User: What is the target, and where does the binder sit?

Reply: It is an IPExxxVDY family protein from Flavobacteriia. The modelled site spans strands, loops and helical segments, mixing hydrophobic and charged side chains.

User: The binder is a nanobody, with residues numbered sequentially rather than by an antibody scheme.

Target: MTKVLSLGFEFEHDYTLIAINSTLEDYRLAYLLNREFNIRLNCQPEGLSFKDKNCTFTFFDYECSSSFSSWSLLANKLIYTSVSINANDLFKEESKINYLINEKKEIDYFLKINGETEFDEFQLIKKIKSIKGVITSFNVIPQTLKSKDYLIF

Starting nanobody: EVQLVESGGGLVQPGGSLRLSCAASGFTFSNYYMSWVRQAPGKGLEWIGTIRRKGFAIYNPSLKSLVTISRDNSKNTLYLQMNSLRAEDTATYYCAARKGVYPVGYLDAMDYWGQGTTVTVSS

How are variants judged?

Reply: Each is built on the current lead and compared with it. All structures and binding changes are computed, not measured.

User: What do Y33H, K54Q and G100R do, one in each CDR?

Reply: Predicted binding is about the same. Arg100 adds hydrogen bonds to target Ser49 and Thr56, but His33 loses the tyrosine's faint contacts, and Gln54 keeps target Glu63 while releasing Ser65. Gains and losses may cancel. The starting design remains the current lead.

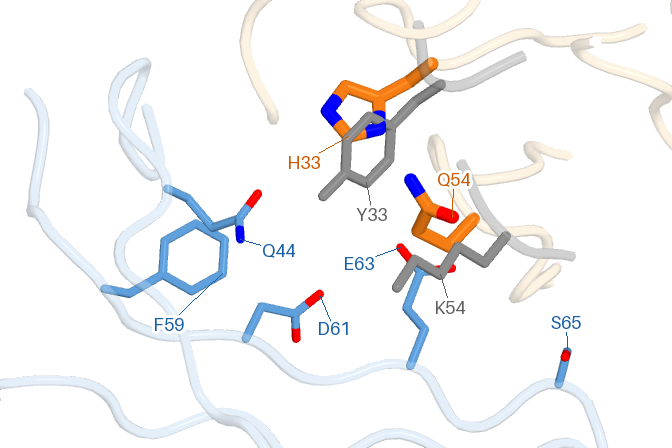
K54Q and Y33H near target Gln44, Asp61 and Glu63, with old side chains gray, new ones orange and target residues blue. Dashes in these pictures mark polar contacts in a single prediction; the text counts only contacts that most of the models share.

User: What about V101Y and Y106R in CDR3?

Reply: Predicted binding is weaker. In the current lead, Val101 rests against target Leu48, Phe59 and Phe153, while Tyr106 lies along target Lys51 and hydrogen-bonds to Asp52. Arginine might be repelled by that lysine, but the variant has no reliable pose to check.

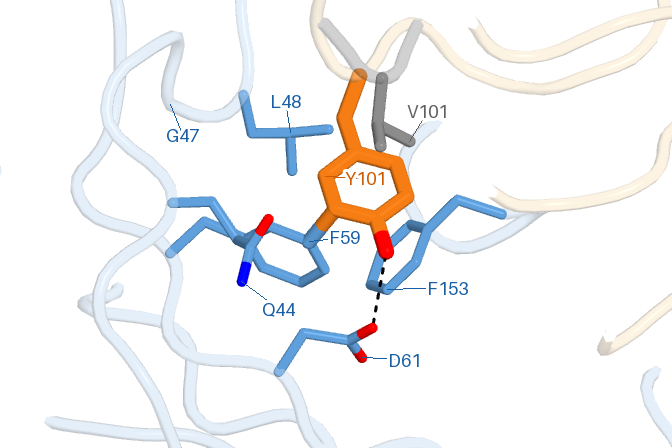
V101Y with target Leu48, Phe59 and Phe153.

User: And R52N in CDR2, with P103L and L107V in CDR3?

Reply: Computed binding goes down sharply. Asparagine cannot reproduce Arg52's salt bridge to target Asp61. The other mutations alter hydrophobic contacts, Pro103's with target Phe50 and Tyr150, and Leu107's with target Leu5. The new placement is uncertain, and no single mutation can be blamed.

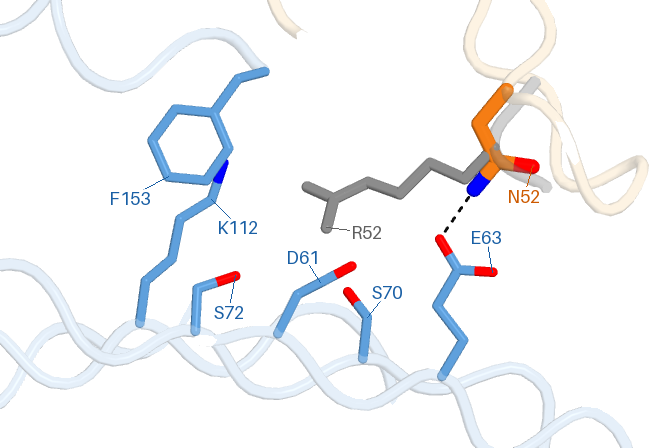
R52N with target Asp61, Glu63 and Phe153.

User: How do Y33I and R52A fare?

Reply: The predicted effect is strongly negative, with no dependable pose. Tyr33 only grazes the target, so losing Arg52's salt bridge and its packing against target Glu63 and Phe153 seems the likelier cause.

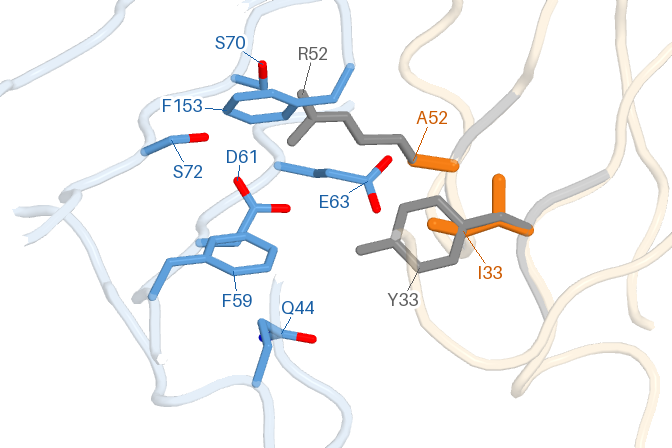
R52A and Y33I laid onto the earlier design's pose, near target Phe59, Asp61 and Glu63.

User: What about R52H, I58G and Y102N?

Reply: These are expected to hurt greatly. Besides replacing Arg52, they remove side chains touching target Phe153 (Ile58, in CDR2) and Ser49 (Tyr102, in CDR3). Both loops may lose support, though the new contacts cannot be resolved.

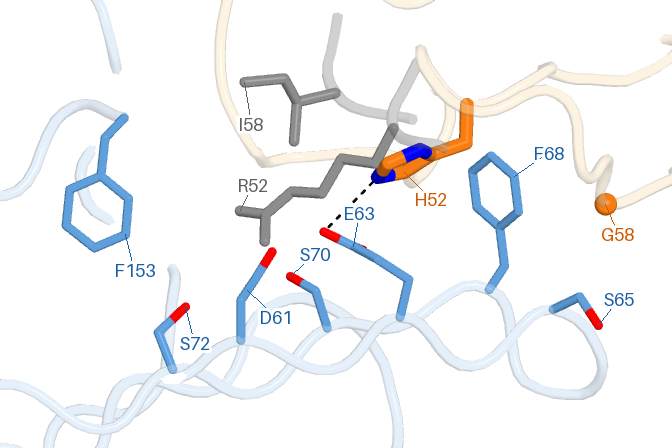
R52H and I58G with target Asp61, Glu63 and Phe153.

User: And R52N with F56Q?

Reply: Predicted binding is much weaker, and the arrangement is unclear. Phe56 in CDR2 normally covers a target patch including Phe68, Ser70 and Asn114. Flexible, polar glutamine probably replaces that ring poorly, but its effect is inseparable from that of R52N.

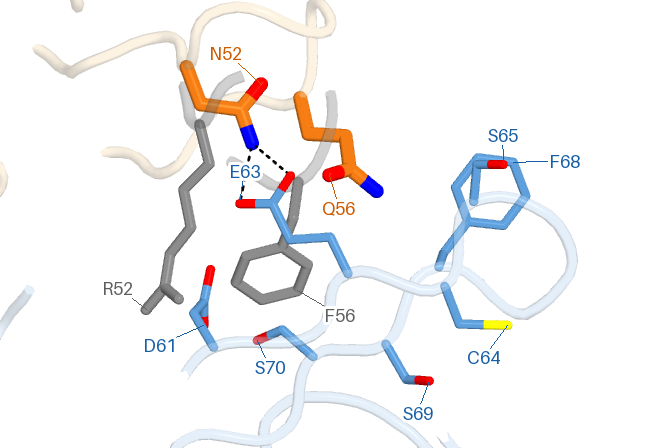
F56Q and R52N with target Asp61, Glu63, Phe68 and Ser70.

User: What happens with V101F and G105Y in CDR3?

Reply: Computed binding goes up, making this the current lead. Phe101 keeps valine's backbone hydrogen bond to target Ser49 and its packing with Leu48 and Phe59, while trading Phe153 for Gln44. Where glycine hardly reaches the target, Tyr105 meets target Leu5, Leu7 and Phe11 and hydrogen-bonds to the Asp149 backbone. Either ring could help by burying more hydrophobic surface.

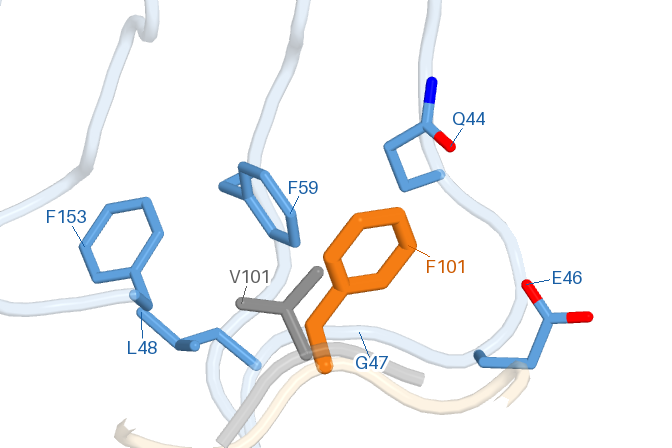
V101F with target Gln44, Leu48 and Phe59.

User: What do K54A and Y105S do?

Reply: Their predicted effect is negative. Ala54 preserves lysine's contacts with target Glu63 and Ser65, whereas Ser105 retains only target Leu7. The lost ring is a plausible cause, although this pair does not isolate it.

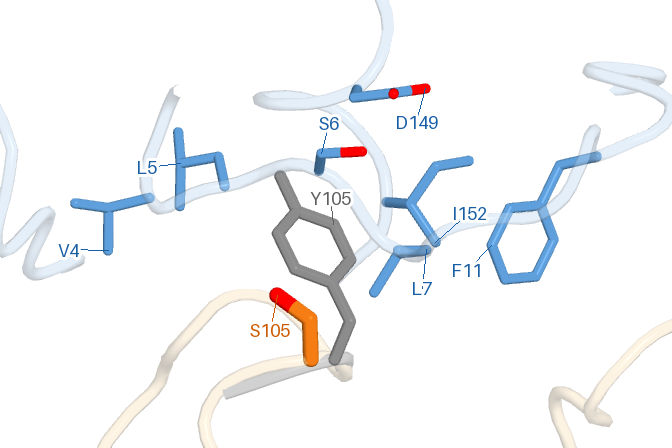
Y105S with target Leu5, Leu7, Phe11 and Asp149.

User: How about G55F in CDR2 with P103Y?

Reply: Predicted binding is much stronger, and this becomes the current lead. Phe55 turns glycine's glancing approach into packing against target Glu63, Cys64 and Phe68. Tyr103 keeps target Phe50 and adds Leu5. The pose also shifts, and binder Arg52 gains contacts, so the benefit may extend beyond the two rings.

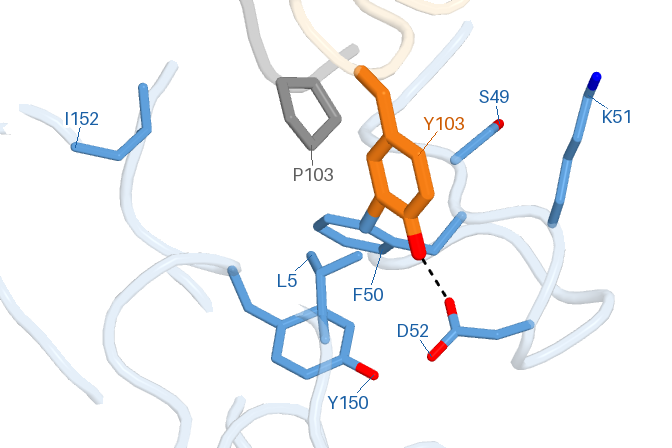
P103Y with target Leu5 and Phe50.

User: And F55Y, Y105W and D108G?

Reply: Computed binding drops steeply. Tyr55 still meets target Phe68, and Trp105 finds hydrophobic partners including target Leu5, Leu7 and Phe11. Gly108 in CDR3, however, loses aspartate's salt bridge to target Lys51, and binder Ile58 comes off target Ile152 and Phe153. Those losses may outweigh the new packing.

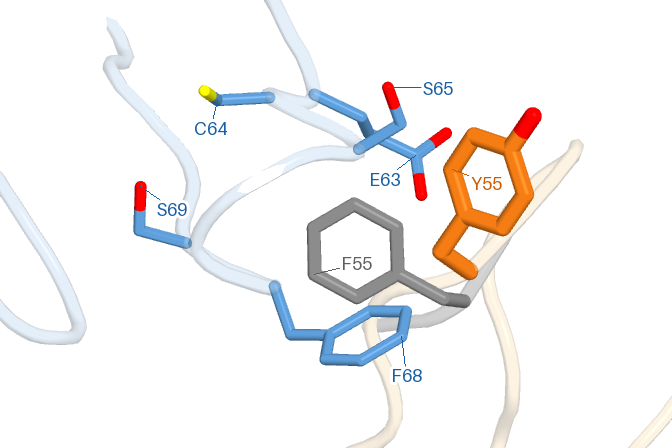
F55Y with target Glu63, Ser65 and Phe68.

User: What about R52Q, F55G and Y103P?

Reply: The predicted effect is positive, so this is now the current lead. Positions 55 and 103 revert, giving up their added packing, and the pose shifts. Gln52 keeps contact with target Glu63 and a hydrogen bond to Ser70. Neighbouring binder Arg53 takes over the salt bridge to target Asp61 and forms another with Glu63.

Only R52Q separates this design from the earlier V101F and G105Y lead, so it earns the credit over that design. Glutamine may preserve polar contact while letting Arg53 engage the acidic patch. Asparagine, alanine and histidine appear only with other mutations on the starting design, so they are not directly comparable.

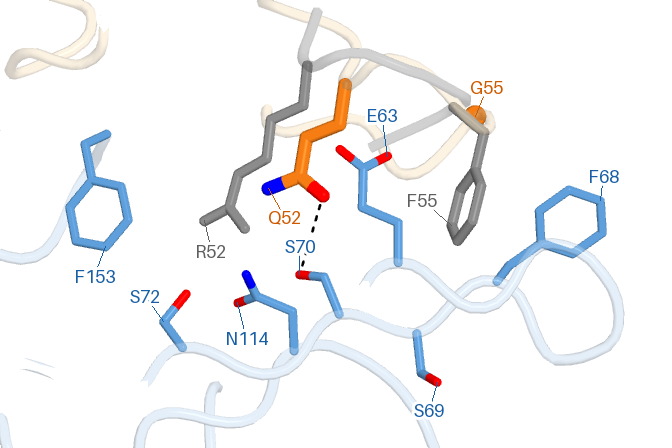
R52Q and F55G with target Glu63, Phe68 and Ser70.

User: How do Y102P and L107I fare?

Reply: They are expected to hurt badly, and no trustworthy pose emerges. Tyr102 ordinarily touches target Ser49, and Leu107 target Leu5. Proline might distort the adjacent backbone pairing between binder Phe101 and target Ser49, while isoleucine's different branching could also disturb packing.

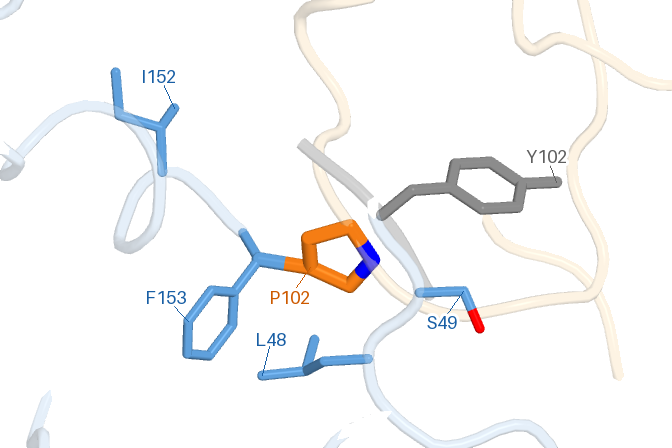
Y102P with target Leu48 and Ser49.

User: What do I58E and F101R do?

Reply: Predicted binding is far weaker. Arg101 keeps the backbone bond and even adds a salt bridge to target Asp61, but it lies among target Leu48, Phe59 and Phe153. Glu58, like the isoleucine it replaces, only skims target Ile152 and Phe153. Placing charges beside these nonpolar residues probably costs more than the bridge returns.

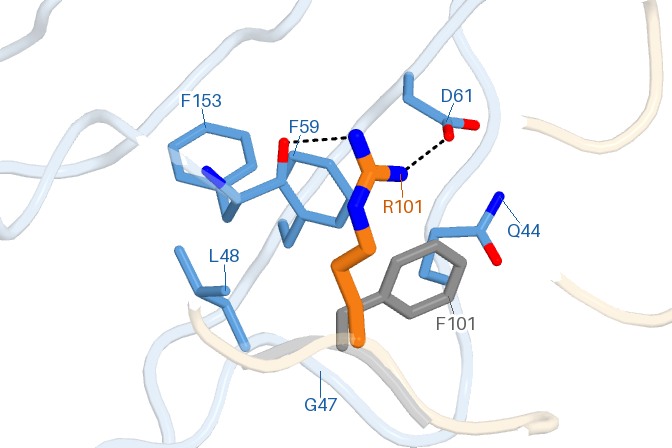
F101R with target Leu48, Phe59, Asp61 and Phe153.

User: And F101Y with Y105R?

Reply: Computed binding goes down a long way. Tyr101 retains phenylalanine's contacts and adds a hydrogen bond to target Gln44, while Arg105 loses nearly all of tyrosine's. A charge seems ill suited to the patch around target Leu5, Leu7 and Phe11. Still, both variants containing Tyr101 lose ground, so its hydroxyl may contribute.

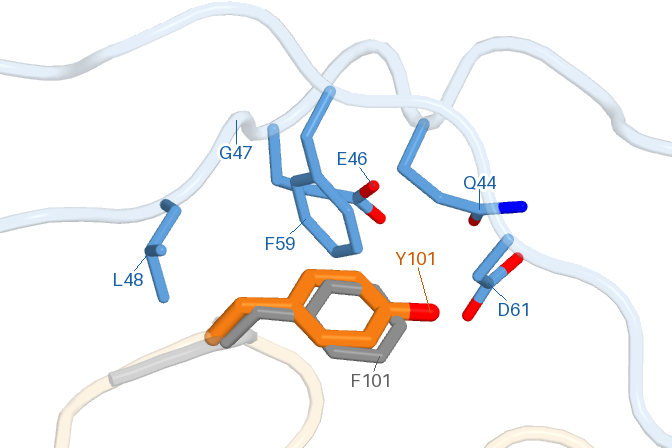
F101Y with target Gln44, Leu48 and Phe59.

User: What happens with K54G and Y105G?

Reply: Predicted binding is essentially unchanged, and the current lead stays. Gly54 keeps the backbone bond to target Glu63, which binder Tyr33 now also engages. Gly105 loses all the ring's contacts. Compensation is possible, but the contacts do not clearly explain why this pair is tolerated when K54A with Y105S is not. Tyr105 appears dispensable here.

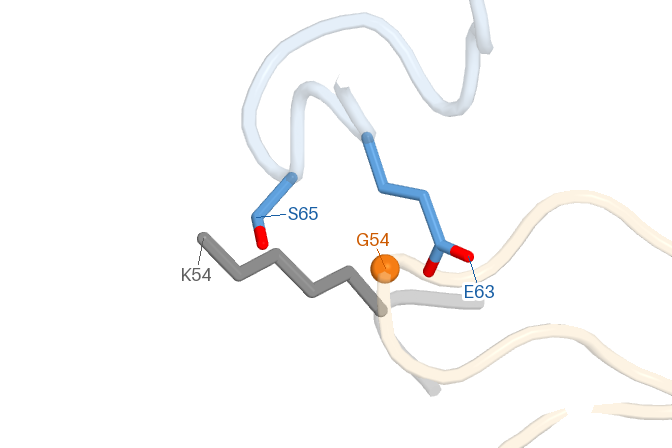
K54G with target Glu63 and Ser65.

User: What about Q52R and A57P in CDR2?

Reply: The predicted effect is heavily negative. Arg52 regains its salt bridge to target Asp61, and Pro57 reaches target Phe68 where alanine has no stable contact. Meanwhile, binder Arg53 and Lys54 lose packing with target Glu63 and Ser65, respectively. Undoing R52Q, constraining the loop with proline, or both could be responsible.

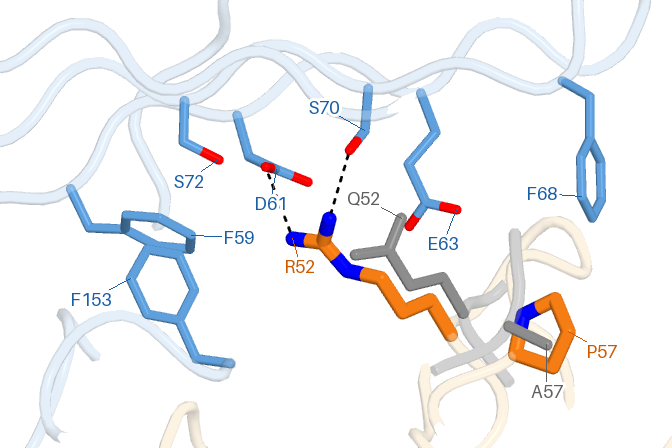
Q52R and A57P with target Asp61, Glu63, Phe68 and Ser70.

User: Which design is best overall?

Reply: The one carrying R52Q, V101F and G105Y. Its modelled interface is confident, and its predicted binding is much stronger than the starting nanobody's.

Final sequence: EVQLVESGGGLVQPGGSLRLSCAASGFTFSNYYMSWVRQAPGKGLEWIGTIQRKGFAIYNPSLKSLVTISRDNSKNTLYLQMNSLRAEDTATYYCAARKGFYPVYYLDAMDYWGQGTTVTVSS

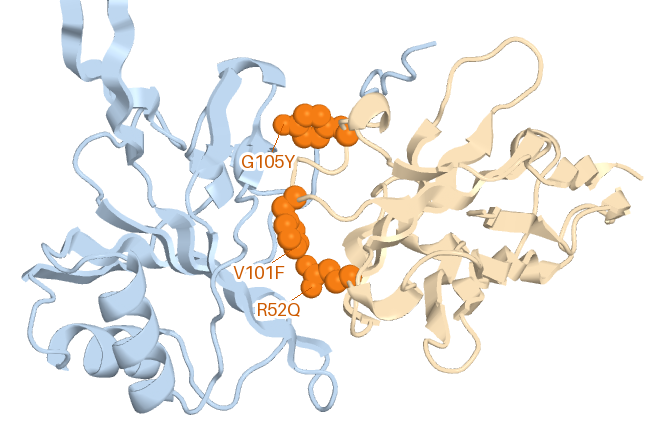
The whole final complex, with the target pale blue, the binder pale orange and side chains that differ from the start as orange spheres.

User: What does this target want from a binder?

Reply: In CDR2, the predictions favor neutral, polar Gln52 beside a positive Arg53 that pairs with target Asp61 and Glu63, plus aromatic Phe56 against target Phe68.

In CDR3, they favor nonpolar Phe101 on target Leu48 and Phe59, with backbone hydrogen bonds from Phe101 and Val104 to target Ser49 and Ile152. Tyr105 suits the target's hydrophobic N-terminal stretch, although glycine can be tolerated. Tyr106 and acidic Asp108 engage target Lys51. The framework contributes too, with Trp47 against target Leu5, Phe9 and Phe11, and Lys64 pairing with target Glu12 and Asp14.

They argue against arginine at binder positions 101 or 105, proline at 57 or 102, and removing Phe56 or Asp108, though each warning comes from combined mutations. An extra salt bridge or a larger ring does not guarantee stronger predicted binding, so judge each by what the neighbouring residues gain or lose.